Student: How does a nanobody grip a surface where greasy side chains and exposed backbone lie among charged groups that prefer water? The target is a flavodoxin family protein from Aquimarina.

Its sequence is: MKTVIILGSSNSSGHTKLLTDSIIRKANHPIDVINLNDYQINYFDYEHKNKNDDFLKIINKIVHDYDTFLFATPVYWYAMSGIMKVFFDRLTDIITIKKDLGKKLRGKNMAVATSSTGDHLNELFWLPFSKTAYYLGMDFLGGVHTLQNKKDDEDIEKILKLLNIPNLIESELLK

The starting nanobody is: QVQLQESGGGLVQAGGSLRLSCAASGNNAFPAIMGWYRQAPGKEREFVAAIRFNGRTNYADSVKGRFTISRDNAKNTVYLQMNSLKPEDTAVYYCASIRLDYWGQGTQVTVSS

Tutor: It has to cover the nonpolar parts while finding partners for any polar groups it buries. All the structures and outcomes we discuss are computed, not measured. Numbering runs sequentially along each chain, with no antibody scheme.

In the starting model, the binder's CDR1 loop makes backbone hydrogen bonds to a target strand at Gly143 and His145. CDR2 meets target Ser130, Tyr134 and Asp139, while CDR3 lies against the helix bearing Lys158, Lys161, Leu162 and Ile165. Each candidate is compared with the baseline, meaning the best design so far.

Student: What does R52L do in CDR2?

Tutor: Computed binding goes down. The binder's Arg52 lies against target Asp139 and forms a salt bridge with it. Leucine has no charge to offer that carboxylate, which may explain the loss, though the candidate has no reliable pose to inspect.

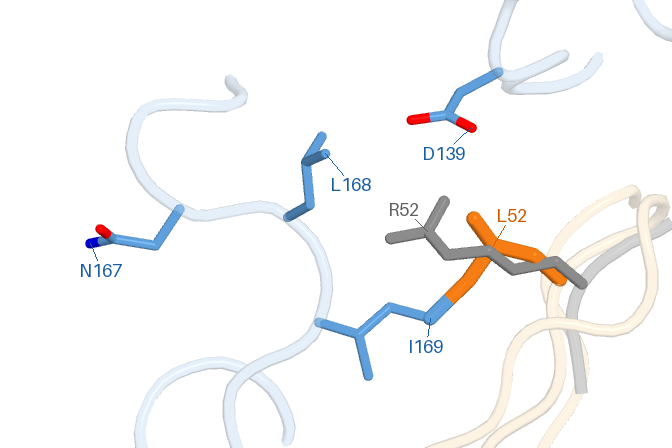
R52L is shown with the old side chain in gray, the new one in orange, and target residues, including Asp139 and Ile169, in blue. Each close-up shows one of several predicted models, with close polar atoms joined by dashes; the text counts only contacts that most of the models share.

Student: And R56D, in the same loop?

Tutor: It is inferior by the score. Binder Arg56 has no lasting contact with the target, and the aspartate version cannot be placed with confidence, so the contacts do not explain this result.

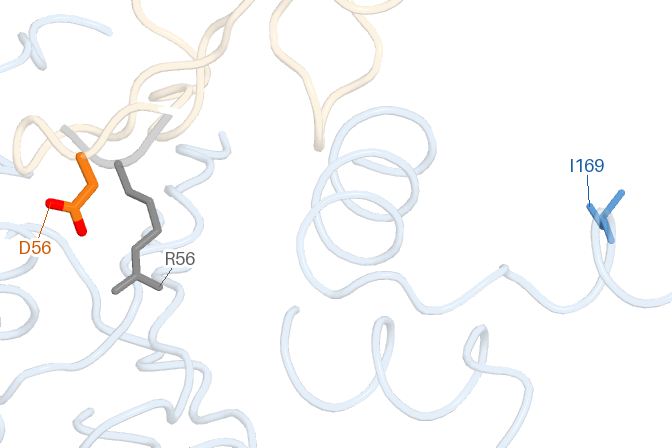
R56D is shown with target Ile169.

Student: How does F30I fare in CDR1?

Tutor: The calculation disfavors it. Binder Phe30 rests on target Trp126 and Phe140 while its backbone hydrogen-bonds to that of Gly143. With isoleucine, the pose becomes uncertain. Both side chains are hydrophobic, so I infer that the size and flat face of the ring matter beside these aromatic neighbors.

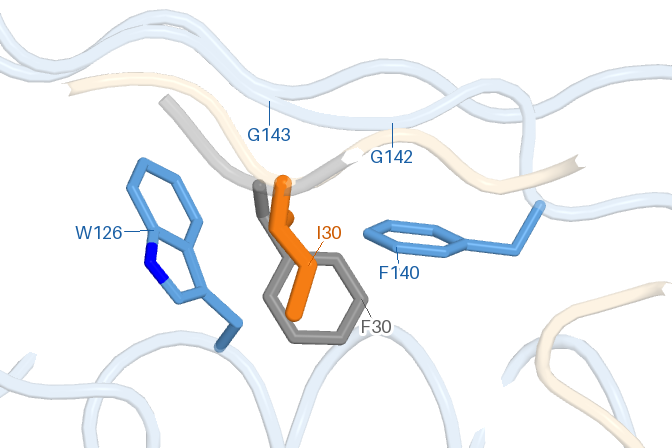
F30I appears with target Trp126, Phe140 and Gly143.

Student: What about I33V, further along CDR1?

Tutor: The score is essentially unchanged, and the starting design remains the baseline. Binder Ile33 only grazes target Leu141, whereas valine sits against Ile169. Trading one modest nonpolar contact for another seems to matter little.

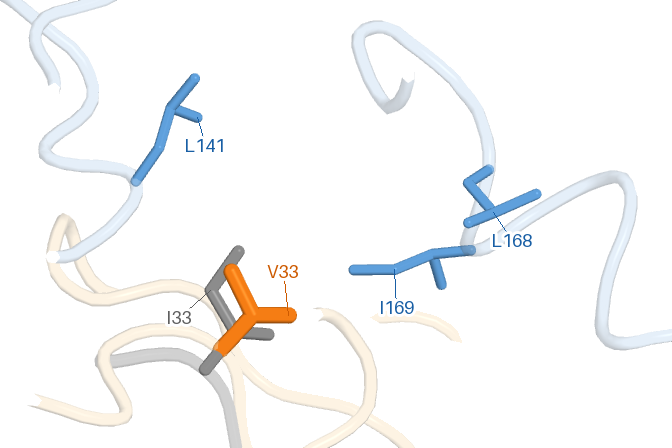
I33V is drawn with target Leu141, Leu168 and Ile169.

Student: What happens with R52F?

Tutor: It gives a poorer predicted binder, with no dependable pose. Phenylalanine is bulkier than leucine but equally unable to form arginine's salt bridge to target Asp139. Together the two mutations suggest that nonpolar bulk does not replace that charge pair.

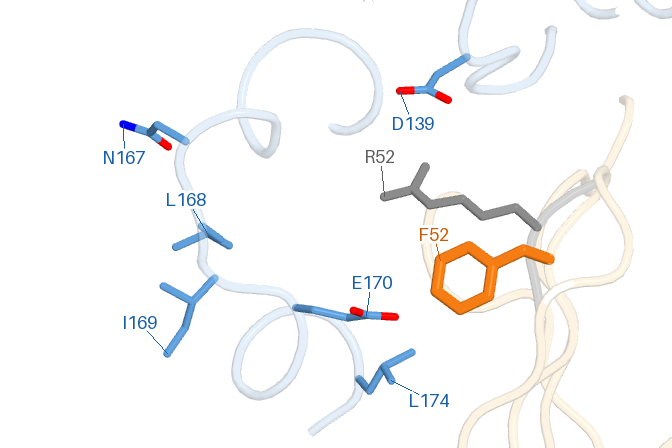
R52F is shown with target residues including Asp139, Ile169 and Glu170.

Student: And F30V?

Tutor: Computed binding falls, and the model cannot settle on an arrangement. Valine is smaller than isoleucine and likewise branches close to the backbone. It probably cannot cover target Trp126 and Phe140 as the ring does.

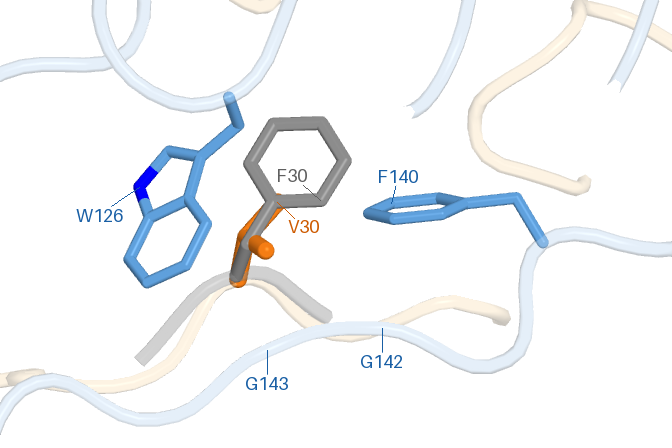
F30V appears with target Trp126, Phe140 and Gly143.

Student: What does R99I do in CDR3?

Tutor: This candidate is superior by the score and becomes the baseline. Binder Arg99 lies against target Leu141, Leu162 and Ile165 and hydrogen-bonds to the Leu162 backbone. Isoleucine instead meets Lys161, Ile165 and Leu173.

The wider interface shifts too. Binder Ile33 gains contact with target Ile165, and binder Asn58 gains a hydrogen bond to target Glu170. The binder gives up packing by Asn54 on target Tyr134 and by Tyr102 on target Lys158, plus the salt bridge from its Asp101 to target Lys161. Isoleucine plausibly suits this largely nonpolar patch, but the gain may owe as much to the rearrangement.

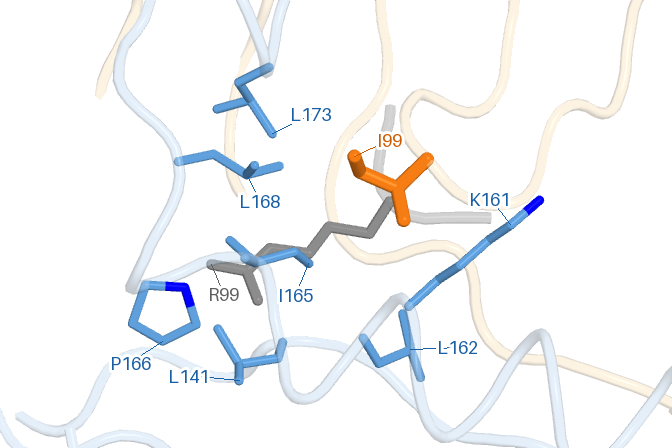
R99I is drawn with target residues including Lys161, Leu162, Ile165 and Leu173.

Student: With Ile99 in place, how does N58W in CDR2 compare?

Tutor: It is disfavored by the calculation. Binder Asn58 hydrogen-bonds to target Glu170 and touches Leu174. Tryptophan keeps both interactions and adds packing against Glu170. Elsewhere, binder Gly26 gains a backbone hydrogen bond with target Glu123, and binder Phe53 and Asn54 reach target Asp139.

However, binder Asn27 and Tyr37 lose their hydrogen bonds to the target backbone at Leu121 and Leu174, respectively, and binder Ala32 leaves target Phe140. Accommodating the large ring may cost more than the new contacts return.

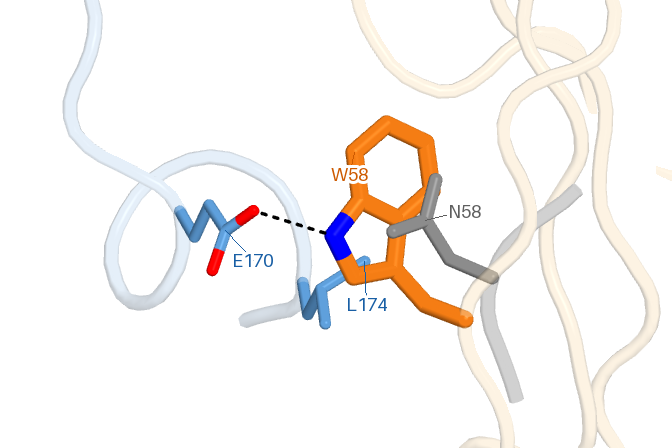
N58W is shown with target Glu170 and Leu174.

Student: What about Y102L, at the end of CDR3?

Tutor: Predicted binding goes down. In this baseline, binder Tyr102 hydrogen-bonds to target Lys158. A leucine side chain cannot make such a bond, which is a likely cause, although the candidate's placement is too uncertain to confirm it.

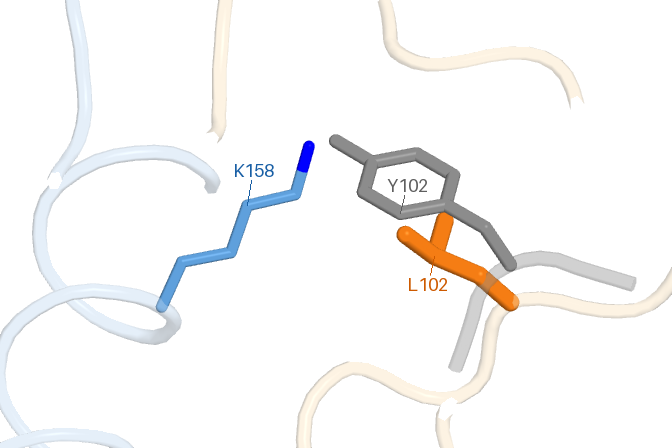
Y102L appears with target Lys158.

Student: How does I98M fare, also in CDR3?

Tutor: It is inferior by the score and yields no trustworthy pose. Binder Ile98 sits against target Leu173. Methionine is also nonpolar, but its longer, more flexible chain may fit that spot less neatly.

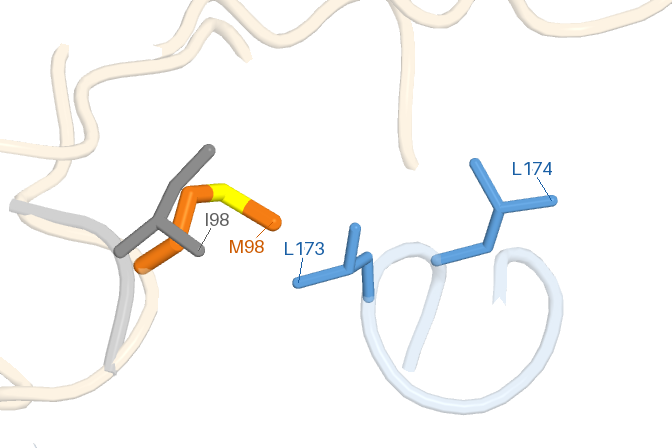
I98M is drawn with target Leu173 and Leu174.

Student: And I98F?

Tutor: That is a far poorer predicted binder, again with no clear placement. A rigid ring may crowd the space where isoleucine meets target Leu173. Taken with methionine, it suggests that this position depends on compact shape as well as hydrophobicity.

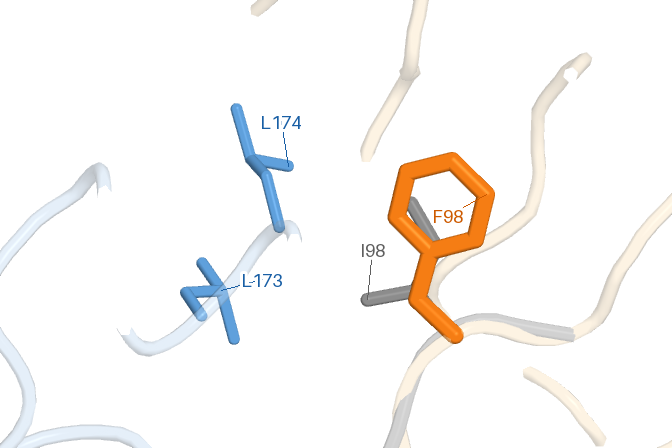
I98F is shown with target Leu173 and Leu174.

Student: What does F53T do in CDR2?

Tutor: Computed binding holds about level, so the baseline keeps Phe53. That ring leans on target Ser130, while threonine just brushes target Phe140. Binder Ala32 and Ile33 also lose their respective contacts with target Phe140 and Ile165. Apparently the ring is dispensable, and some packing can go at little cost.

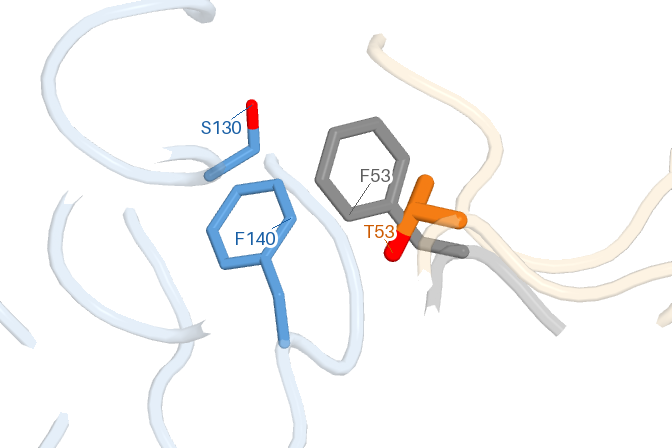
F53T appears with target Ser130 and Phe140.

Student: How about A29D in CDR1?

Tutor: Computed binding goes up, and Asp29 joins Ile99 in the baseline. Binder Ala29 makes only glancing contact with target Trp126, Gly143 and Val144. Aspartate rests against Val144, hydrogen-bonds to the His145 backbone and forms a salt bridge with Lys158. Its short carboxylate side chain seems to find both a donor and a positive charge, which would offset the cost of leaving water.

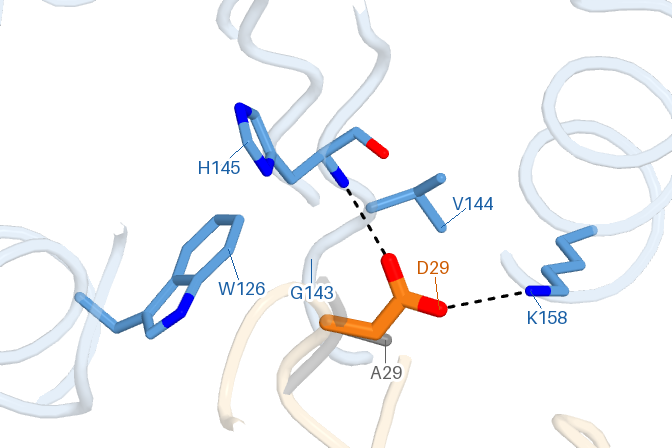
A29D is drawn with target residues including Val144, His145 and Lys158.

Student: And N27M, nearby?

Tutor: The calculation favors it, so Met27 is carried forward too. Like asparagine, methionine lies against target Asn122 and Glu123, with its backbone hydrogen-bonded to Trp126. Elsewhere, binder Ile33 loses a contact with target Leu173. These contacts do not explain the gain, though methionine might be cheaper to bury partly than a polar amide.

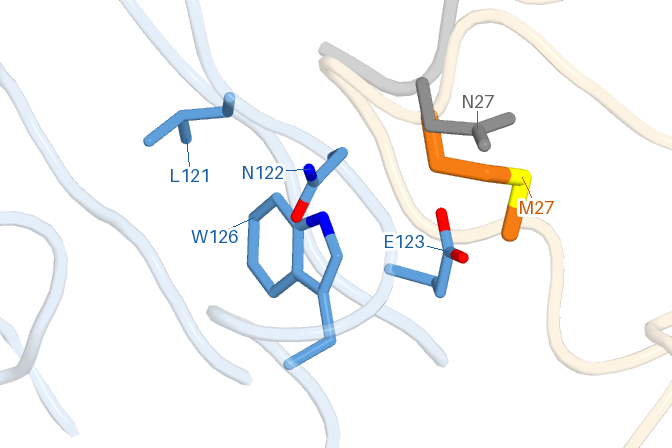
N27M is shown with target Leu121, Asn122, Glu123 and Trp126.

Student: What happens with F30E on this baseline?

Tutor: Computed binding drops sharply, and no convincing pose emerges. The mutation removes the ring that meets target Trp126 and Phe140 and puts a charge in its place. Lost packing probably hurts all three replacements of binder Phe30, with an added penalty here for bringing a carboxylate into nonpolar surroundings.

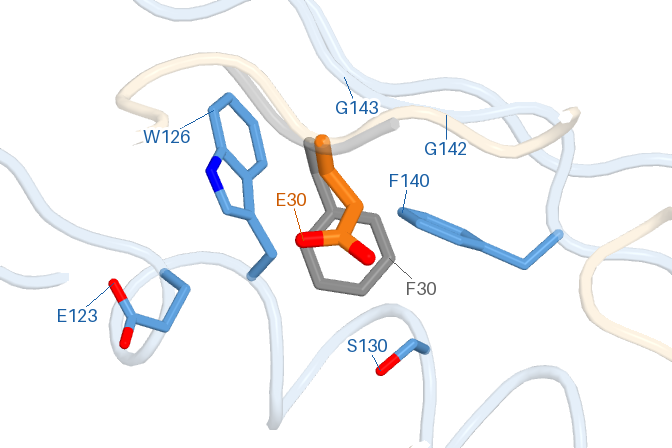
F30E appears with target residues including Glu123, Trp126 and Phe140.

Student: What about L100E in CDR3?

Tutor: It is strongly disfavored by the calculation, with no reliable pose of its own. Binder Leu100 nestles against target Lys158 and Leu162. A nearby lysine might seem to invite an acid, but much of its side chain is hydrocarbon. I infer that leucine uses that stretch and Leu162 as one greasy surface, which suits glutamate poorly.

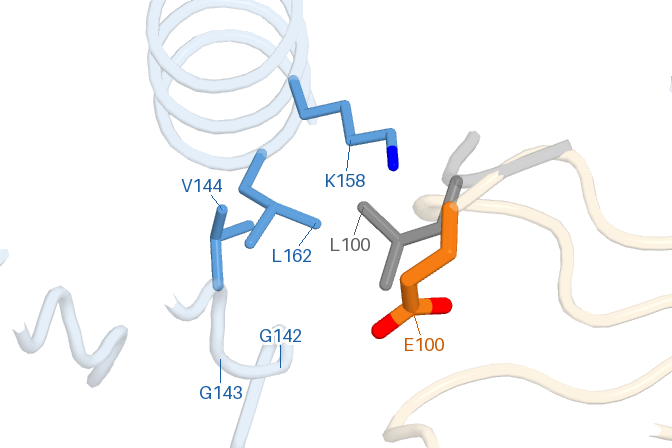
L100E is laid onto the earlier design's pose, with target residues including Val144, Lys158 and Leu162.

Student: How does the reversal I99R compare?

Tutor: It scores about the same, and Ile99 stays. Isoleucine now contacts target Lys161, Leu162, Ile165 and Leu173, and arginine meets the same set with Leu168 in place of Leu162. Its long hydrocarbon stem can apparently do similar work. The earlier advantage of isoleucine therefore seems to depend on the rest of the interface, which now includes binder Met27 and Asp29.

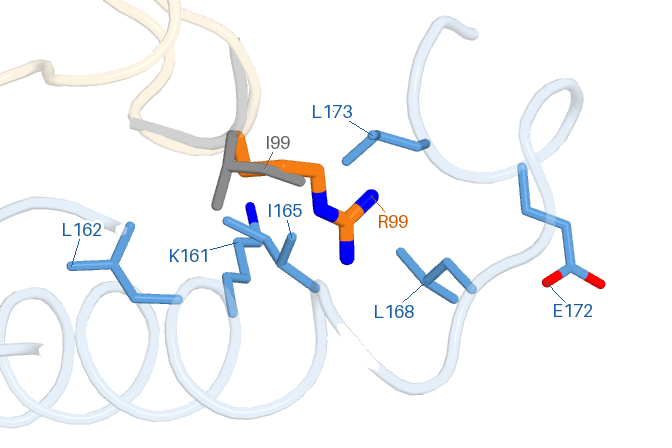
I99R is drawn with target residues including Lys161, Ile165, Leu168 and Leu173.

Student: And D29S?

Tutor: The candidate is inferior by the score. Serine only skims target Trp126, Gly143 and Val144, giving up aspartate's firmer contact with Val144, hydrogen bond to His145 and salt bridge with Lys158. Binder Phe30 and Ile33 pick up contacts with target Gly142 and Leu173, respectively, without making up the difference. Serine thus resembles alanine here, suggesting that the carboxylate matters more than polarity alone.

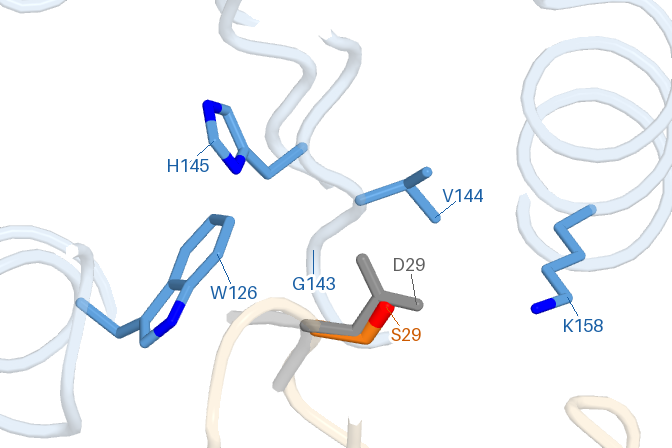
D29S is shown with target residues including Val144, His145 and Lys158.

Student: Which design comes out best overall?

Tutor: The one carrying N27M/A29D/R99I. It is a far better predicted binder than the start, and its interface is modelled with confidence.

Its sequence is: QVQLQESGGGLVQAGGSLRLSCAASGMNDFPAIMGWYRQAPGKEREFVAAIRFNGRTNYADSVKGRFTISRDNAKNTVYLQMNSLKPEDTAVYYCASIILDYWGQGTQVTVSS

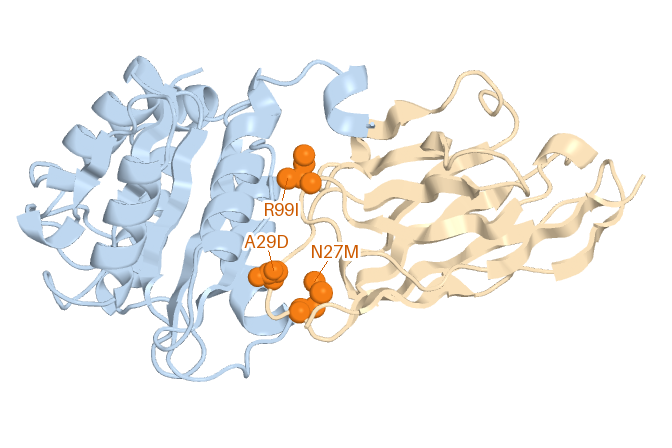
The whole final complex shows the target in pale blue and the binder in pale orange, with the N27M/A29D/R99I side chains as orange spheres.

Student: So what does this target want from a binder?

Tutor: In CDR1, the predictions favor Phe30 against target Trp126 and Phe140, with its backbone paired to the target strand. Beside it they favor Asp29, which reaches the target's His145 backbone and Lys158, and Met27, for less clear reasons. In CDR2 they favor positive Arg52 opposite target Asp139, and small, polar Asn58 by target Glu170.

In CDR3, the preference is for aliphatic packing by Ile98 on target Leu173 and by Leu100 on target Lys158 and Leu162, with Tyr102 supplying a hydrogen bond. Binder position 99 accepts isoleucine or, in the final setting, arginine, while positions 33 and 53 tolerate the smaller residues tried.

The predictions argue against shrinking the binder's Phe30, enlarging positions 58 or 98, putting glutamate at 30 or 100, or swapping Arg52 or Tyr102 for purely nonpolar residues. They also disfavor aspartate at 56, without an evident contact to blame. Overall, they favor added charge where it has specific partners, and closely fitting nonpolar side chains on the greasy patches.